# Editing an antibody against a GIY-YIG domain protein

The target is a GIY-YIG domain-containing protein from the Parcubacteria group.

Target sequence: MYFLYVLKSIERGRRYIGIAKDIDKRLFEHNSGRVRSTKAYIPWHVVHKEVYDTKMDARNREAELKRHSWKRNELFNSLGI

Starting antibody Fv, numbered sequentially along each chain: VH: QVQLLESGAVLARPGTSVKISCKASGFDIIYYAIHWVKQRPGQGLEWIGGNNLEDDEVMYDPKFQGRVTITADTSTSTVFMELSSLRSEDTAVYYCARRRNTAFAYWGQGTLVTVSS VL: DIQMTQSPSSLSASVGDRVTITCKASQDIERQLSWYQQKPEKAPKSLIYYAKFLADGVPSRFSGSGSGTDYTLTISSLQPEDFATYYCLQLLKFPKTFGGGTKVEIK

Here is the predicted structure of the unmutated complex.
Amino acid sequence: MYFLYVLKSIERGRRYIGIAKDIDKRLFEHNSGRVRSTKAYIPWHVVHKEVYDTKMDARNREAELKRHSWKRNELFNSLGI
Amino acid sequence: QVQLLESGAVLARPGTSVKISCKASGFDIIYYAIHWVKQRPGQGLEWIGGNNLEDDEVMYDPKFQGRVTITADTSTSTVFMELSSLRSEDTAVYYCARRRNTAFAYWGQGTLVTVSS
Amino acid sequence: DIQMTQSPSSLSASVGDRVTITCKASQDIERQLSWYQQKPEKAPKSLIYYAKFLADGVPSRFSGSGSGTDYTLTISSLQPEDFATYYCLQLLKFPKTFGGGTKVEIK
């Protein structure tokens, strides 16, 4: 199984969309400064997850959200973020 | 354009087997799970199983474990479901389906299997 | 296994009525729930994904809500083409499980 996840920076209001097999492990990597694109905005917390059967299913959802701002905004608005 | 095309209706005798095909177009079945759903006449929908060729895994509902086999031929973009030891309660329409987001967005047209003595 | 209890099993309604259908899961399904419409002799059609988002091309009179174990599909003003059977599905865990269905009939 794969997950699509959304992080929110606790102090900076930034959001990050990613995929992972293990969200807890991946969150630890983000908050340990091991991810180049997110290390400037530590700490992060998980605000959303979706479960998928395959990596490609999760990757397509990730791509959809990154490519289409109205889909991304629909999701973020529904979460109050 | 994603499409799923199933094989034609089958009339079968009890105790035999049936193998239904689901031909996929517009995507690669290596990367997308194909799920199978049963519907008896006048009854609801029931999930049978799904394959994950990416991880070389097949998951079945325990109610079907041992009688259902899901296989694939990537060279023809076709997924198969075989149901053995047929009984009258196996008379149903069988759908294949694929996800988009958190829903089955793409469905085959359904294959009617009729089991009669 | 996660059990999905859908209610009512059937209802009669008139064009223009507000219709509410519920699904209750035996455990938290984390909004990993979808809604489907099925007409006789046709494959199901996806209406709602992730408990609340409309699938492409679905009219805005359809809405979904809920979290945890309790989920609702609402049709705000029933149209003639909405007489059908409706199903929920949880996609969080194997085996994937459908609700028992709700048949919406003309009064």

Every structure and binding outcome here is a computed prediction, not a measurement.

## Mutant 1

The edits were D to E at heavy-chain position 55 and T to Y at heavy-chain position 102. D55 had grazed the target's K21, and T102 its E50 and Y52.

According to the prediction, the pair made the antibody far worse at holding the target, and the starting design remained the current lead. No reliable complex emerged. Tyrosine may have been too bulky, though neither edit was tested alone.

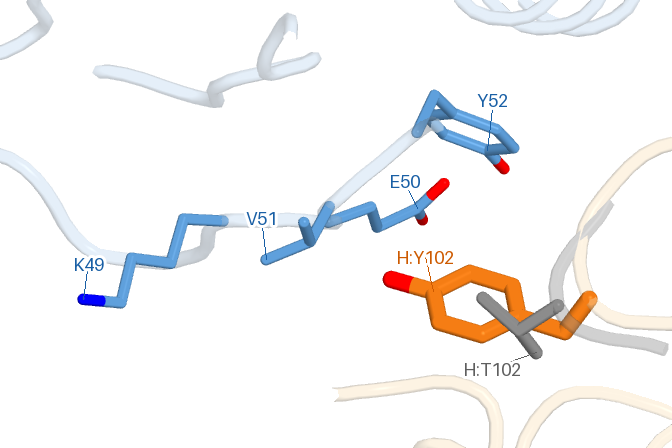
Heavy-chain T to Y at position 102 near target E50 and Y52, with the old side chain gray, the new one orange and target residues blue. Here and below, any dashes link polar atoms that lie close in one sampled model; some don't hold up in repeat predictions, and the text doesn't count them.

## Mutant 2

The heavy chain took Y to E at position 32 and R to Y at 99; the light chain took E to W at 30 and Y to E at 49. Y32 had touched target M56 and N60, while R99 engaged V51, Y52 and D53. E30 had paired with target K49, and Y49 skimmed R61, K71 and E74.

Relative to the current lead, the set was likely very detrimental to binding. The antibody could not be placed with confidence, plausibly because the salt bridges to D53 and K49 were no longer possible.

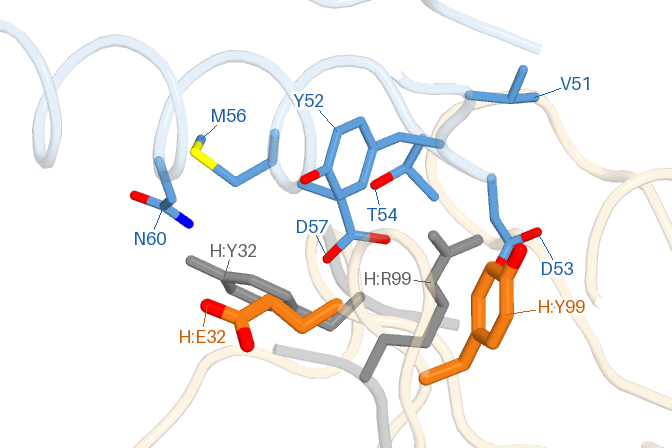
Heavy-chain R to Y at 99 and Y to E at 32, overlaid on the earlier pose near target D53, M56 and N60.

## Mutant 3

This mutant combined heavy-chain Y to F at position 31, A to G at 33 and T to L at 102 with light-chain Q to E at 32. Y31 had contacted target T54 and M56, A33 had brushed D53 and T54, and T102 had brushed E50 and Y52. Q32 had hydrogen-bonded to the target backbone at K49 and V51.

The flag was a possible large affinity loss against the current lead. With no dependable structure, the cause stayed unclear, although position 102 had again gained bulk.

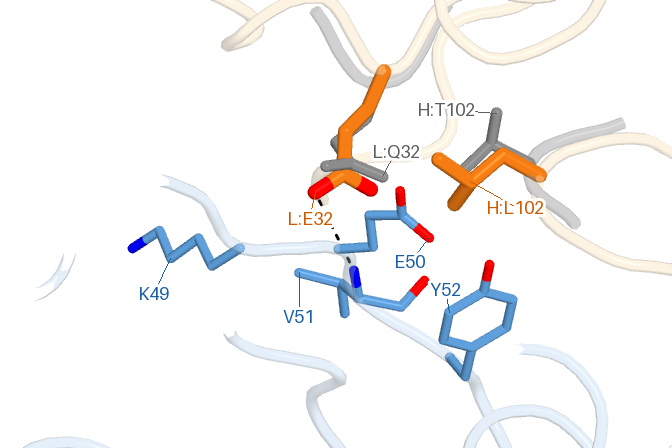
Light-chain Q to E at 32 and heavy-chain T to L at 102 near target K49 through Y52.

## Mutant 4

The edits were heavy-chain R to G at position 99 and R to I at 100, plus light-chain Y to R at 49 and Y to P at 50. R99 and R100 had formed salt bridges with target D53 and E64, respectively. Y49 had lain near target R61, and Y50 against H48 and E50.

The prediction had this mutant holding the target less well than the current lead. G99 and I100 only grazed target D57, P50 made no lasting contact, and R49 sat near the like-charged R61. Lost salt bridges and added repulsion probably both hurt.

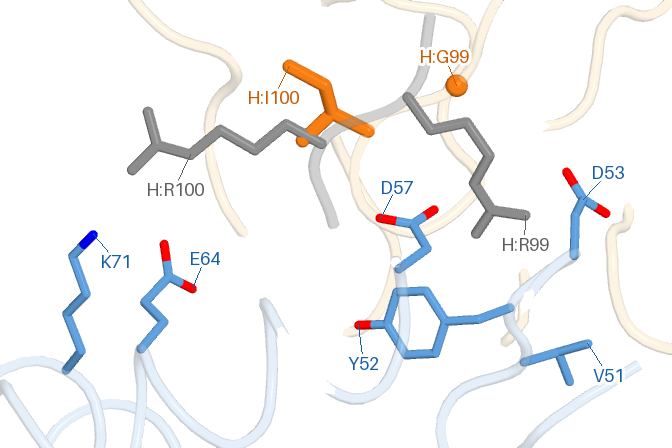
Heavy-chain R to G at 99 and R to I at 100 near target D53, D57 and E64.

## Mutant 5

Both edits were in the light chain: Q to K at position 32 and L to W at 92. Q32 had bonded to the target's K49 and V51 backbone, and L92 had rested on V51.

They were likely highly detrimental to binding compared with the current lead, and gave no trustworthy complex. Lysine may have been repelled by target K49, or tryptophan may have crowded V51.

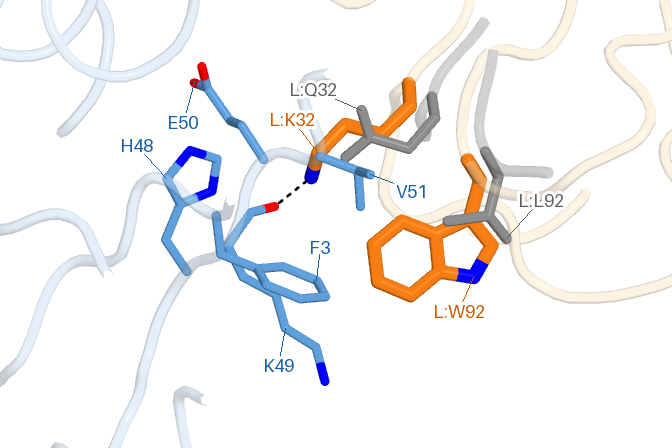
Light-chain Q to K at 32 and L to W at 92 near target K49, E50 and V51.

## Mutant 6

The light chain took Y to Q at position 50 and F to L at 94. Y50 had hydrogen-bonded to target H48 and leaned on H48 and E50, while F94 had just reached D53.

The pair was flagged as a possible affinity gain and became the current lead. Q50 hydrogen-bonded to target E50, and L94 had no steady partner. Elsewhere, heavy-chain D55 and N101 bonded to target Y2 and Y52, while light-chain D56 lost its salt bridge to K71. A slimmer polar residue at 50 may have let the loops settle differently.

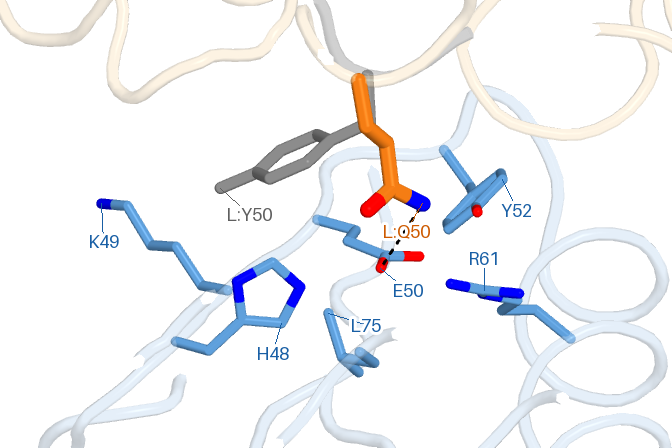
Light-chain Y to Q at 50 near target H48 and E50.

## Mutant 7

The edits were heavy-chain T to G at position 102 and light-chain F to L at 53. T102 had no steady contact in the current lead, and F53 lay against target E74, L75 and S78.

According to the prediction, the antibody now held the target better, so both edits were carried forward. G102 skimmed target Y52, and L53 kept E74 and L75. Heavy-chain N101 switched from target Y52 to E64, and light-chain D56 regained K71, though Q50 lost its hydrogen bond. Smaller residues perhaps allowed a closer fit to the target's helices.

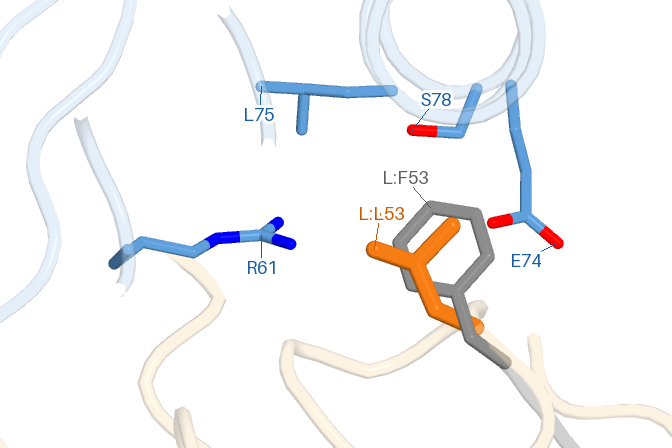
Light-chain F to L at 53 near target E74, L75 and S78.

## Mutant 8

Heavy-chain D to E at position 55 came with light-chain Q to E at 32, K to V at 52 and L to P at 94. D55 had touched target Y2, Q32 the strand from K49 to V51, K52 the helix at S78, and L94 the terminal M1.

The set was likely beneficial for binding and became the current lead. E55 formed a salt bridge with target K21, probably helped by its longer reach. E32 kept the V51 backbone bond, V52 only grazed S78, and P94 made no regular contact. Light-chain R31 gained a hydrogen bond to S78, while heavy-chain E54 lost its bond to K55. Both glutamates had appeared in mutants 1 and 3, so those predicted losses probably depended on the accompanying edits or the earlier background.

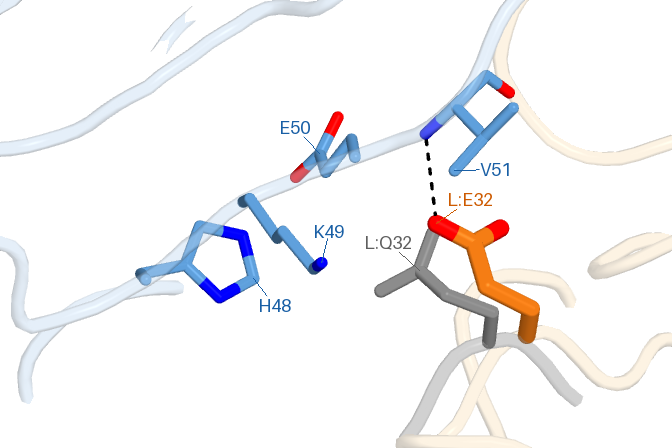
Light-chain Q to E at 32 near target K49, E50 and V51.

## Mutant 9

The edits were heavy-chain Y to F at position 31 and light-chain R to G at 31. Y31 had touched target M56 and bonded through its backbone to T54. R31 had hydrogen-bonded to target S78 and lain against L79.

The flag was a possible steep affinity loss relative to the current lead. F31 preserved the tyrosine's contacts, whereas G31 lost hold of the target. That pointed toward the missing arginine, without clearing the phenylalanine.

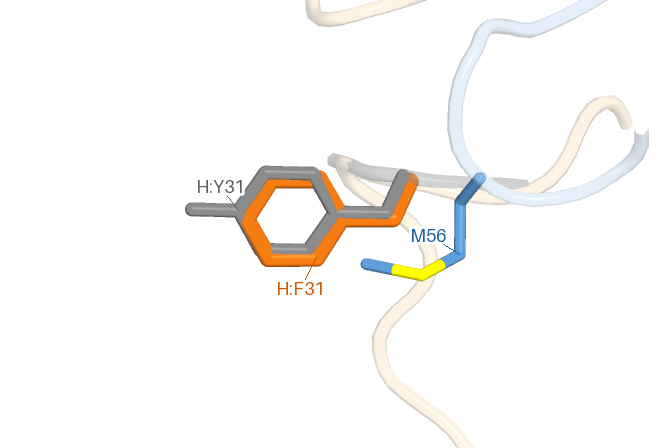
Heavy-chain Y to F at 31 beside target M56.

## Mutant 10

The heavy chain took E to D at position 55 and G to T at 102; the light chain took E to M at 32 and V to K at 52. E55 had paired with target K21, and E32 had bonded to V51. G102 and V52 had brushed Y52 and S78, respectively.

The prediction made this mutant worse at holding the target than the current lead. T102 met target E50 and K52 regained S78, but D55 missed K21, and M32 touched V51 without bonding to it. Heavy-chain N101 also lost E64. The missing polar contacts seemingly outweighed the gains.

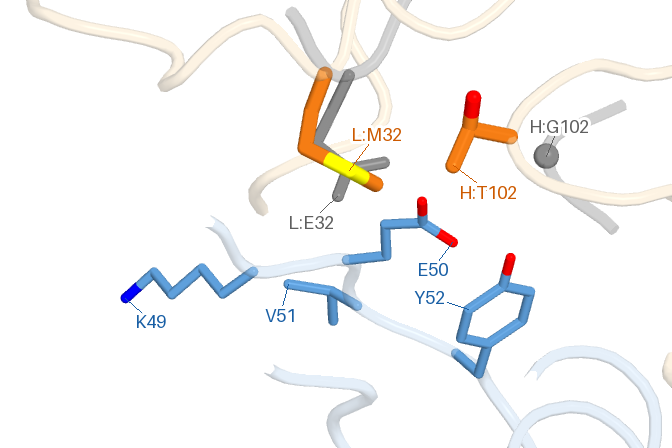
Light-chain E to M at 32 and heavy-chain G to T at 102 near target E50, V51 and Y52.

## Mutant 11

Heavy-chain Y to F at position 31, N to Q at 52 and G to F at 102 joined light-chain E to Y at 32. Y31 had contacted target T54 and M56, N52 the D53 backbone, G102 the edge of Y52, and E32 both E50 and V51.

Relative to the current lead, these edits were likely severely detrimental to binding. No convincing complex was found, perhaps because the added rings crowded the target's strand.

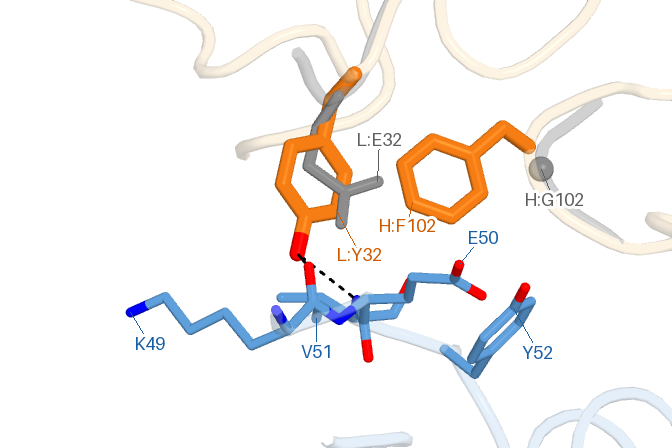
Light-chain E to Y at 32 and heavy-chain G to F at 102 near target K49 through Y52.

## Mutant 12

The heavy chain took Y to H at position 31 and G to I at 102. Y31 had met target T54 and M56, and G102 had lightly touched Y52.

This pair was flagged as a possible major affinity loss against the current lead. H31 kept the old contacts, and I102 pressed against target E50 and Y52. However, heavy-chain N101 lost E64 and light-chain R31 lost a bond to S78. Isoleucine may have wedged the surfaces apart.

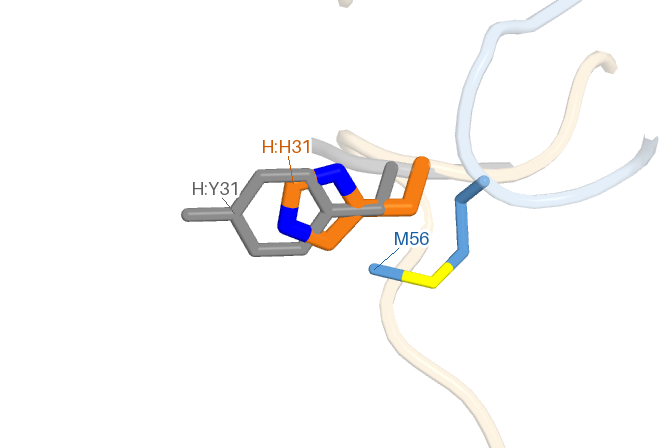
Heavy-chain Y to H at 31 beside target M56.

## Mutant 13

The heavy-chain edits were Y to H at position 31 and N to H at 101. Y31 had engaged target T54 and M56, while N101 had hydrogen-bonded to E64.

According to the prediction, they weakened the hold relative to the current lead. Both histidines kept those contacts, and H101 added target R61. Yet light-chain K96 lost its salt bridge to D53, and R31 a bond to S78, suggesting a small, unhelpful shift across the interface.

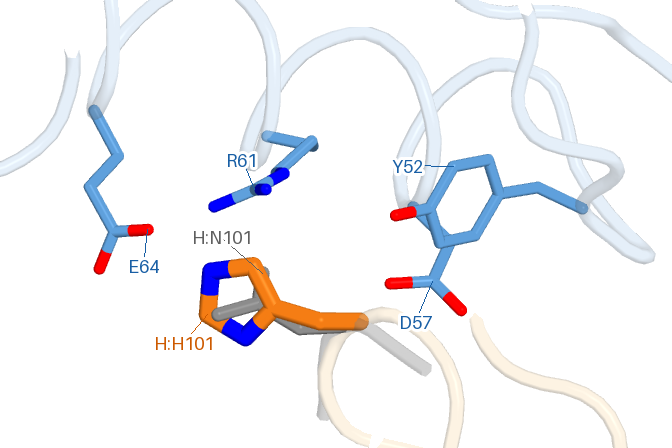
Heavy-chain N to H at 101 near target R61 and E64.

## Mutant 14

The edits were heavy-chain R to W at position 99 and light-chain L to H at 53. R99 had bonded to the target's V51 backbone, lain along Y52 and paired with D53. L53 had rested on E74 and L75.

The pair was likely very detrimental to binding compared with the current lead, and the complex could not be modelled reliably. Like tyrosine and glycine before it, tryptophan offered no positive charge for D53, a plausible shared cause.

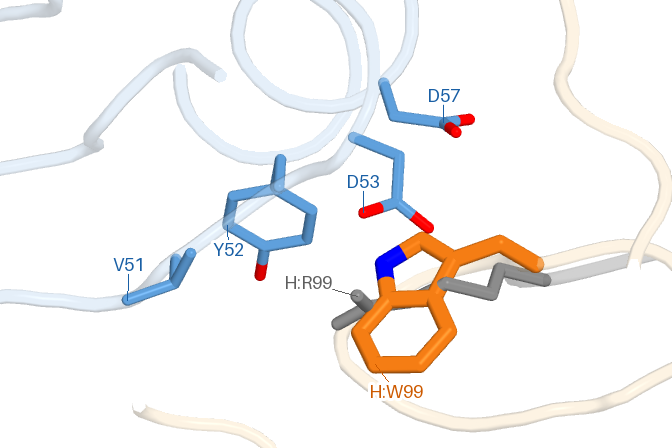
Heavy-chain R to W at 99 near target V51, Y52 and D53.

## Mutant 15

The light chain took Y to D at framework position 49 and L to Y at 92. Y49 had skimmed target R61, E64 and K71, and L92 had skimmed V51.

The flag was a possible affinity loss relative to the current lead. D49 found no steady partner, Y92 still only grazed V51, and heavy-chain A33 slipped off target D53. These modest changes did not clearly explain the result.

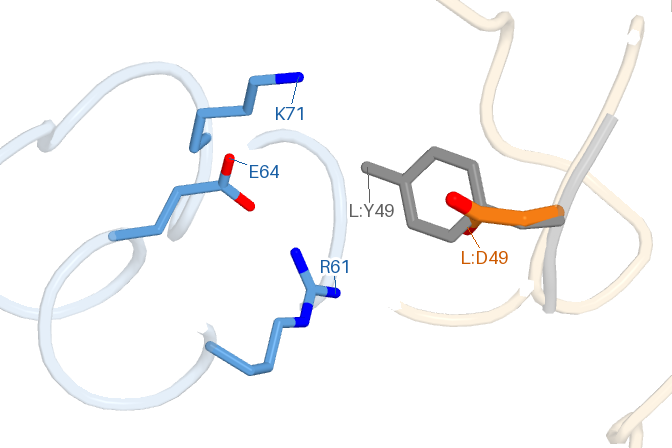
Light-chain Y to D at 49 near target R61, E64 and K71.

## Mutant 16

The edits were heavy-chain Y to N at position 31 and light-chain E to W at 30. Y31 had touched target T54 and M56, and E30 had formed a salt bridge with K49.

The prediction had this mutant holding the target less well than the current lead. N31 kept the tyrosine's contacts, but W30 merely lay against K49. Light-chain K96 lost D53, and heavy-chain R99 lost Y52. Giving up charge pairs was the probable cost.

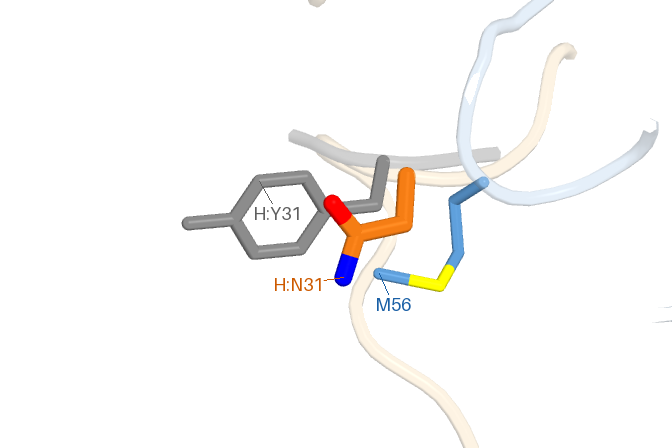
Heavy-chain Y to N at 31 beside target M56.

## What this target wants

The best design was mutant 8, with a confidently modelled interface and far better predicted binding than the start. It carried heavy-chain E55 and G102, and light-chain E32, Q50, V52, L53 and P94.

Final sequence: VH: QVQLLESGAVLARPGTSVKISCKASGFDIIYYAIHWVKQRPGQGLEWIGGNNLEEDEVMYDPKFQGRVTITADTSTSTVFMELSSLRSEDTAVYYCARRRNGAFAYWGQGTLVTVSS VL: DIQMTQSPSSLSASVGDRVTITCKASQDIERELSWYQQKPEKAPKSLIYQAVLLADGVPSRFSGSGSGTDYTLTISSLQPEDFATYYCLQLLKPPKTFGGGTKVEIK

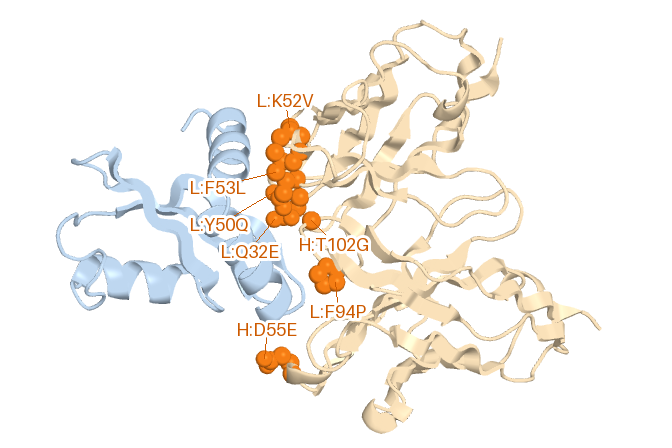
The final complex, with the target pale blue, the antibody pale orange and side chains that differ from the start as orange spheres.

The predictions favored surrounding target D53 with positive charges and hydrogen-bonding groups: heavy-chain R99, H35 and N52, and light-chain K96. Around that center, they favored acids facing the target's lysines, with heavy-chain E55 at K21, light-chain E30 at K49 and light-chain D56 at K71.

Along the target's strand, the favored light-chain residues were polar: E32 bonding to the V51 backbone and Q50 beside E50. On the helices, they were heavy-chain Y31 and Y32 against M56, heavy-chain N101 bonding to E64, light-chain R31 reaching S78, and a compact hydrophobic light-chain L53 against E74 and L75.

The predictions disfavored bulk at heavy-chain 102, replacing heavy-chain R99, stripping light-chain R31, and trading salt bridges for aromatic packing. Every mutant that replaced heavy-chain Y31 also fared worse, even when its contacts survived. Since all edits came in groups, these preferences remained inferences from recurring patterns and modelled contacts.